# Fitting a nanobody to an aromatic patch on ClpP

An exposed patch of aromatic and aliphatic side chains poses an awkward chemical problem. A binder must cover the greasy surface without crowding it, and give partners to any polar groups it shields from water. The patch here lay on a helix and nearby loops of the Clp protease ClpP from Bacillus thuringiensis, and the binder was a nanobody (VHH).

Target sequence: MTVKIDVKGPIISNDEAWIYDWFEMDATSPGKITKQLDNANSEDLIVSINSPGGYVDEGSEIYTALKNYSGHVEVQIVGLAASAASVIAMAGDKVRNCINQ

Starting nanobody: QVQLQESGGGLVQAGGSLRLSCAASGTTFRIVGMGWYRQAPGKERELVASINSGGSTNYADSVKGRFTISRDNAKNTVYLQMNSLKPEDTAVYYCAVVAESVYFPGLYSPYWGQGTQVTVSS

This is the structural model for those sequences.
Amino acid sequence: MTVKIDVKGPIISNDEAWIYDWFEMDATSPGKITKQLDNANSEDLIVSINSPGGYVDEGSEIYTALKNYSGHVEVQIVGLAASAASVIAMAGDKVRNCINQ
Amino acid sequence: QVQLQESGGGLVQAGGSLRLSCAASGTTFRIVGMGWYRQAPGKERELVASINSGGSTNYADSVKGRFTISRDNAKNTVYLQMNSLKPEDTAVYYCAVVAESVYFPGLYSPYWGQGTQVTVSS
């Protein structure tokens, strides 16, 4: 079974997540990602990326979390993977550019 | 940079009304969302009301029917009309906005003000 994780919108700190959630805007924080990884039970992951990037430290934290995940990680770039988001994309065991699909 | 200036707080008796204002100033941004949250000492923040650029609004259950949020796009100003105030409404009220970069669509940044005290006496 495959678990899907979205990396969409800016890469932000955990302290900022509530305001993006409030306005229903896409954003990705390390806490949101680690909660999903904790619930994934070592299943294979598809990580879909469409992000302009954001904070470097938070991007590196997400990279490390994905790299340490025990299951297979496939990254699919479904739009933009810029700045910190490009760092996150490099955590995949397999990386696909899915813009042309 | 976006700067926020709240005004309109104060002391009012229960059943009274107050109108809060928050003006957003700065350059090279578009305000996509504006709202008010409040926090009383020792309590978690409460999201009170929000309004998006299209005028769609959302309210906390505790204030529905009593509070009305509105915005003036020409002035980048959000208002909170607070009617039928209760002692439970006593808190610091903070304006919050989400601004989108004119140059990079999809790049959002949040900002919030210093807060304005609202005190509702019995």
């Amino acid at each position: 079974m495959t678990v899907k994780i979205d990396v969409k919108g800016p890469i932000i700190s955990n302290d900022e997540a509530w305001i993006y959630d409030w306005f229903e805007m896409d954003a990705t924080s390390p806490g949101k990602i680690t909660k999903q990884l904790d619930n994934a039970n070592s299943e294979d992951l598809i990580v879909s990326i469409n992000s302009p990037g954001g904070y470097v430290d938070e991007g590196s934290e997400i990279y490390t979390a994905l790299k340490n995940y025990s299951g297979h990680v496939e990254v699919q770039i479904v739009g933009l993977a810029a700045s910190a988001a490009s760092v996150i994309a490099m955590a995949g065991d397999k990386v696909r550019n899915c813009i042309n699909q | 940079q976006v700067q926020l200036q709240e005004s309109g707080g104060g002391l009012v008796q229960a059943g009274g009304s107050l109108r809060l204002s928050c003006a957003a100033s700065g350059t090279t941004f578009r305000i996509v969302g504006m709202g008010w949250y409040r926090q009383a000492p020792g309590k978690e923040r409460e999201l009170v009301a929000s309004i998006n650029s299209g005028g769609s609004t959302n309210y906390a259950d505790s204030v529905k029917g009593r509070f009305t949020i509105s915005r003036d796009n020409a002035k980048n100003t959000v208002y909170l009309q607070m009617n039928s105030l209760k002692p439970e409404d006593t808190a610091v009220y903070y304006c919050a906005v989400v601004a989108e970069s004119v140059y990079f669509p999809g790049l959002y940044s949040p900002y919030w003000g210093q807060g304005t005290q609202v005190t509702v006496s019995s």

Every statement about binding here rests on computed structures and computed assessments of their interfaces, not on experiments. Numbering runs sequentially along each chain and follows no antibody scheme.

In the starting model, nanobody framework residues Y37, R45 and L47, together with S50 in CDR2, covered the target's helical W18, W22 and F23. V32 in CDR1 and V98, Y108 and P110 in CDR3 between them met the target's I19, Y20, F23 and M25. Each variant made one replacement in the parent sequence, meaning the best design up to that point, and was compared with it.

## G33L

G33L was predicted to be harmful. This CDR1 glycine had only grazed the target's F23, and with leucine the nanobody could not be placed reliably. There may have been no room for a branched side chain, or the loop may have needed glycine's flexibility. Glycine stayed.

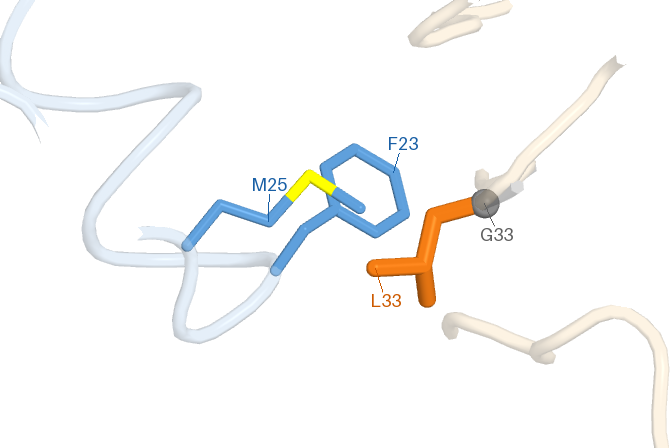
G33L laid onto the parent's pose, with the old residue in gray, the new side chain in orange and target F23 and M25 in blue. Here and below, any dashes link polar atoms that lie close in one sampled model; the description keeps to bonds found in a majority of the models.

## S50E

Predicted binding was far weaker with S50E. The CDR2 serine had rested against the target's W22 and F23, whereas glutamate left no trustworthy model of the complex. A longer, charged side chain would probably be costly to bury against those rings, and the replacement was dropped.

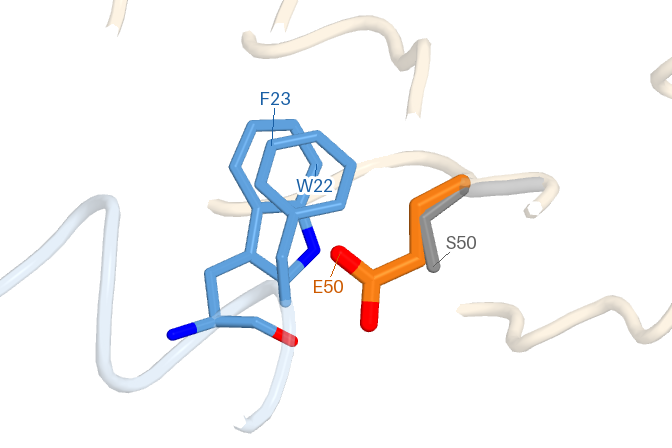
S50E superimposed on the parent's pose, beside target W22 and F23.

## M34V

M34V in CDR1 was predicted to be harmless but brought no gain. Methionine and valine both made only glancing contact with the target's F23, so the interface apparently depended little on the difference between them. The parent sequence kept methionine.

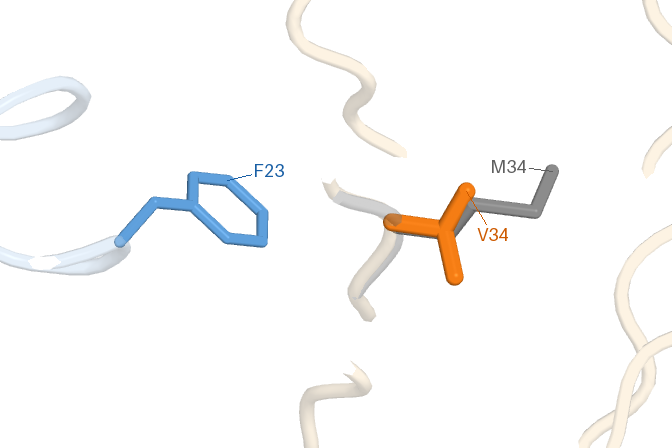
M34V with target F23.

## P110A

P110A in CDR3 was predicted to be helpful. Alanine preserved proline's packing against the target's I19 and Y20 and added a backbone hydrogen bond to Y20. Proline has no amide hydrogen to donate, so freeing that group while keeping a small nonpolar side chain plausibly explained the gain. This variant became the parent sequence.

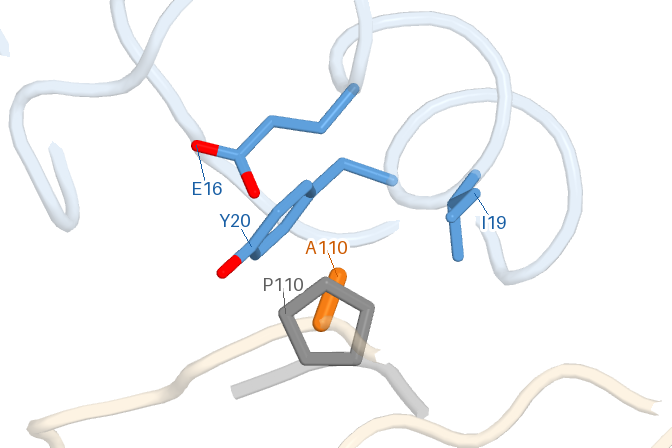
P110A among target E16, I19 and Y20.

## A96L

With A96L, predicted binding became much weaker. Alanine, at the base of CDR3, had lightly touched the target's W22 and F23, and the leucine variant had no dependable bound arrangement. Light contact need not mean spare room, and the extra bulk may have crowded the helix. Alanine was retained.

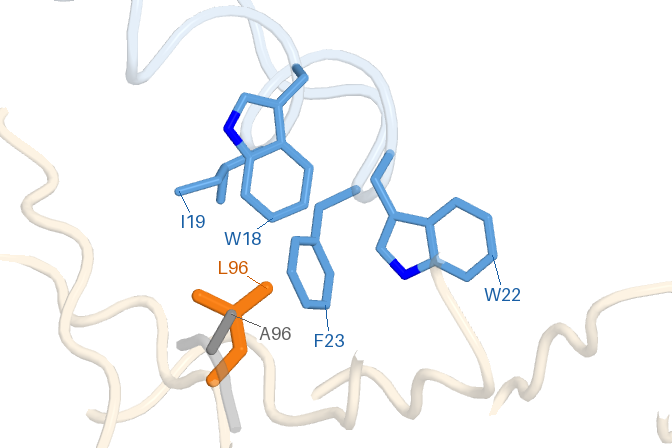
A96L with target W18, I19, W22 and F23.

## Y108W

Y108W strengthened predicted binding and was carried forward. The CDR3 tyrosine had lain against the target's P10, Y20 and M25, with a backbone hydrogen bond to Y20. Tryptophan kept the packing, extended it to D26, and exchanged that bond for one to the D26 backbone. Reaching this target loop with a ring that could donate a hydrogen bond was a likely source of the benefit.

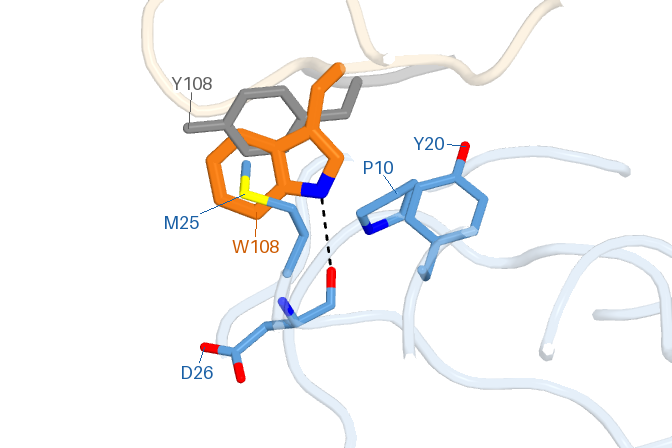
Y108W with target P10, Y20, M25 and D26.

## S109D

The CDR3 replacement S109D was predicted to be harmful and was not kept. Serine and aspartate each just brushed the target's Y20, so the contacts did not explain the loss. One possibility was that the added negative charge found no partner.

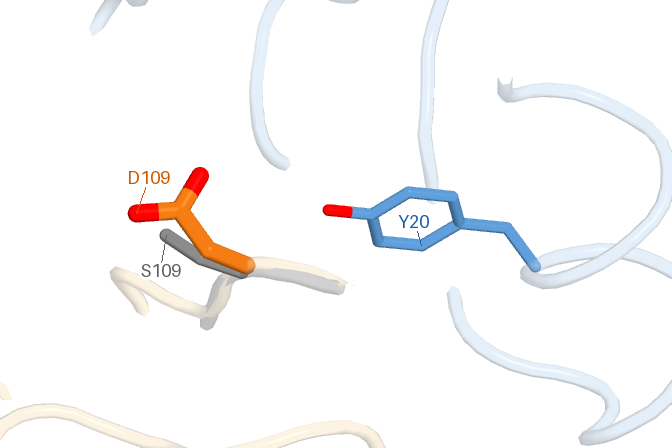
S109D beside target Y20.

## V32W

Predicted binding weakened with V32W. Both side chains at this CDR1 position leaned on the target's M25, but the nanobody's W108 lost its hydrogen bond to the target's D26 backbone. The large ring gained no new partner and may have nudged CDR3 out of place. Valine remained.

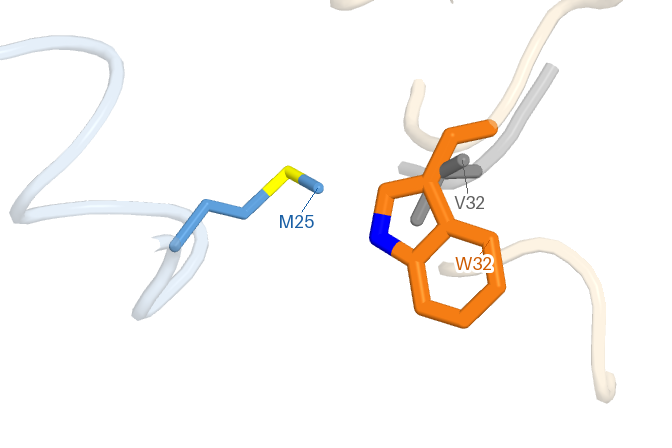
V32W next to target M25.

## G35Q

G35Q was predicted to be very harmful. The CDR1 glycine had sat at the edge of contact with the target's W22 and F23, and glutamine yielded no convincing complex. The absence of a side chain probably left space for those rings, and glycine was kept.

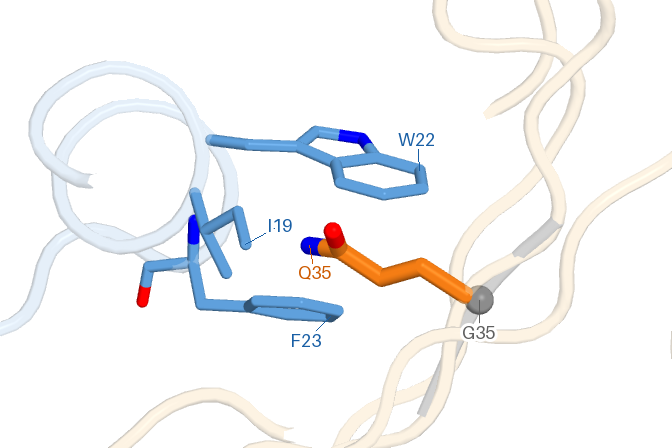
G35Q overlaid on the parent's pose, with target I19, W22 and F23.

## M34Y

M34Y made predicted binding far weaker and was discarded. Methionine had scarcely reached the target's F23, yet with tyrosine the binding geometry became uncertain. Since valine had been tolerated, bulk seemed the likelier problem. This position usually points into a nanobody's core, where a large ring could distort the binding face.

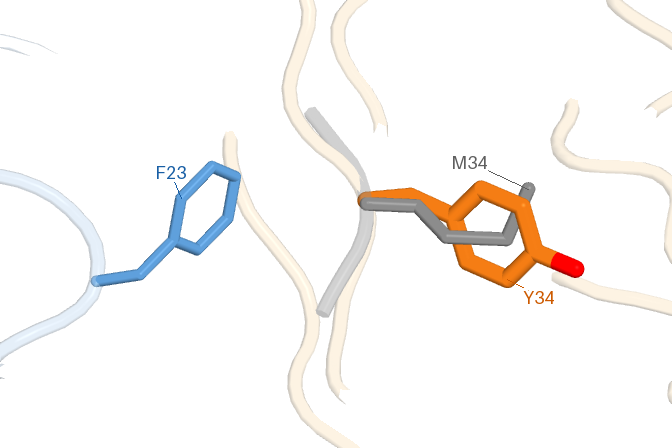
M34Y laid onto the parent's pose, near target F23.

## S109R

Predicted binding was stronger with S109R. Where serine had only skimmed the target's Y20, arginine formed a hydrogen bond to Y55 in a target loop. Its length and terminal donor groups apparently reached a partner that neither serine nor aspartate had engaged. Arginine entered the parent sequence.

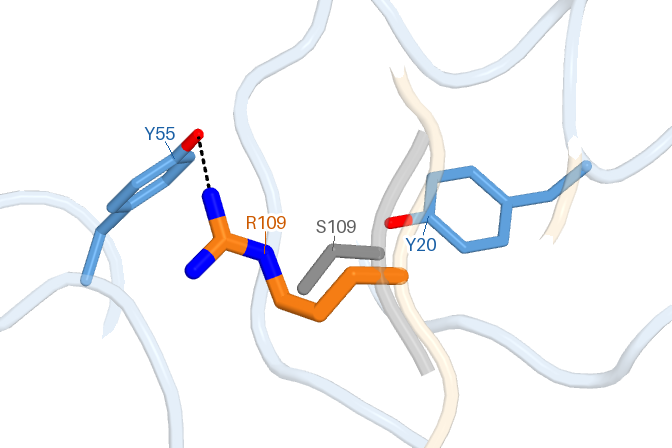
S109R with target Y20 and Y55.

## S50A

S50A was predicted to be harmful, so serine stayed. Both residues sat against the target's W22, leaving no clear explanation in the contacts. Taken with the glutamate variant, the result suggested that this CDR2 position suited a small side chain with a neutral hydroxyl.

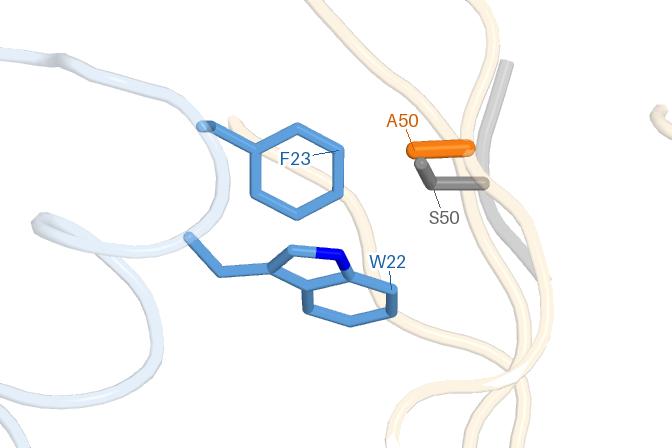
S50A beside target W22 and F23.

## R109T

R109T sharply weakened predicted binding. The hydrogen bond to the target's Y55 disappeared, and threonine made only marginal contact with Y20 and Y55. Threonine can also donate a hydrogen bond, so the loss supported the idea that reach mattered here. Arginine was retained.

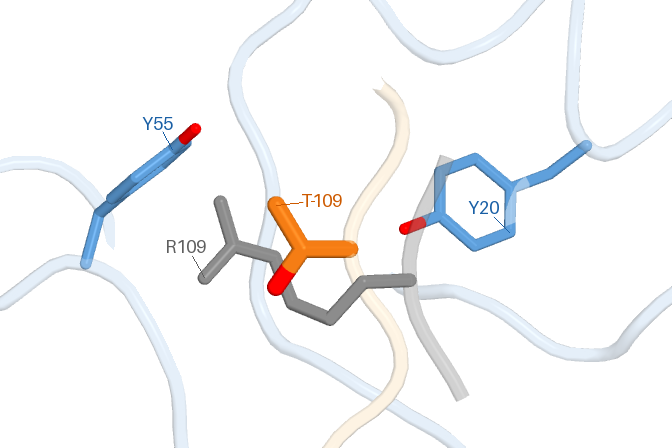
R109T near target Y20 and Y55.

## W108Y

The reversal W108Y was predicted to be harmless, leaving modelled binding about the same. Tyrosine now matched tryptophan's contacts with the target's P10, Y20, M25 and D26, including the hydrogen bond to the D26 backbone. The nanobody had acquired R109 since the earlier comparison, and that neighbour may have helped tyrosine settle differently. A replacement's value can depend on its surroundings. With no gain from reverting, tryptophan stayed.

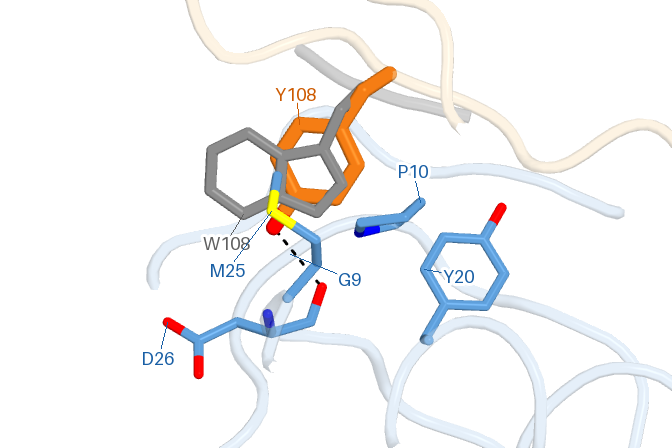
W108Y with target G9, P10, Y20, M25 and D26.

## A110D

A110D was predicted to be strongly harmful. Aspartate kept alanine's contacts with the target's I19 and Y20 and even added a hydrogen bond to Y20, but it pressed a negative charge against the target's E16. Elsewhere, nanobody Y37 lost its packing against target W22, and nanobody W108 lost its bond to the target's D26 backbone. Repulsion probably shifted the interface and outweighed the new bond. The variant was set aside.

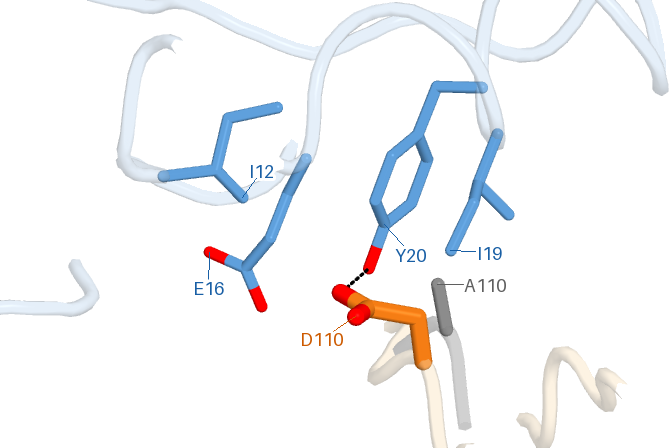
A110D among target I12, E16, I19 and Y20.

## A96W

Predicted binding was much weaker with A96W. Alanine had been in faint contact with the target's I19, W22 and F23, and no reliable placement emerged with tryptophan. As with leucine, the likely cause was too much bulk beneath the helix. The parent sequence was unchanged.

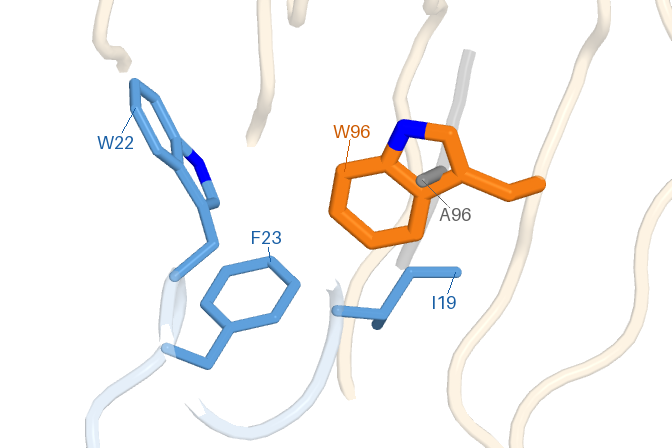
A96W with target I19, W22 and F23.

## A110I

A110I was predicted to be very harmful and was not adopted. Alanine had fitted against the target's I19 and Y20 while its backbone bonded to Y20, but isoleucine gave no credible bound model. Nonpolar character alone was evidently insufficient, perhaps because a larger, branched side chain prevented the backbone's close approach.

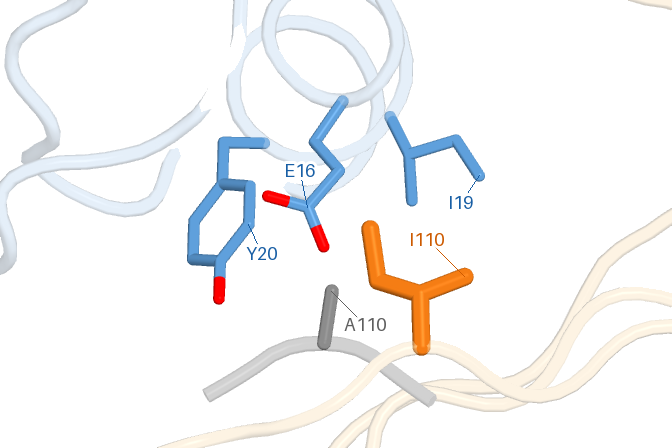
A110I beside target E16, I19 and Y20.

## The design with P110A, Y108W and S109R

The best design overall carried P110A, Y108W and S109R, all in CDR3. Its predicted binding was far stronger than that of the starting nanobody, although confidence in the modelled interface was only moderate.

Final nanobody: QVQLQESGGGLVQAGGSLRLSCAASGTTFRIVGMGWYRQAPGKERELVASINSGGSTNYADSVKGRFTISRDNAKNTVYLQMNSLKPEDTAVYYCAVVAESVYFPGLWRAYWGQGTQVTVSS

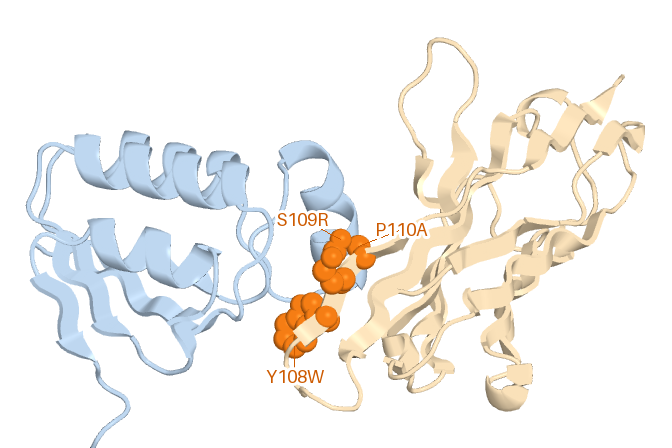
The whole final complex, with the target in pale blue, the nanobody in pale orange and the side chains that differ from the start as orange spheres.

## What this target wants from a binder

The predictions favored a largely hydrophobic cradle for the target's helix. In the final model, nanobody Y37, R45 and L47 covered target W18, while nanobody Y37, L47 and S50 met target W22. The binder's V32 and V98 lay against target M25, with V98 also reaching F23. Its L107 met target P52, and its W112 met target E16 and I19. Of these binder positions, only 32 and 50 were varied.

In CDR3, the predictions favored an aromatic residue at 108 able to bond to the target's D26 backbone, with tryptophan and tyrosine comparable once R109 was present. They also favored a long donor such as arginine at 109 to reach target Y55, and a small uncharged residue with a free backbone amide at 110, beside target Y20.

The predictions disfavored negative charge at binder positions 50, 109 and 110, and added bulk at 32, 33, 34, 35, 96 and 110. Close to the target's W22 and F23, they favored keeping the binder's residues small: glycine at 33 and 35, serine at 50 and alanine at 96.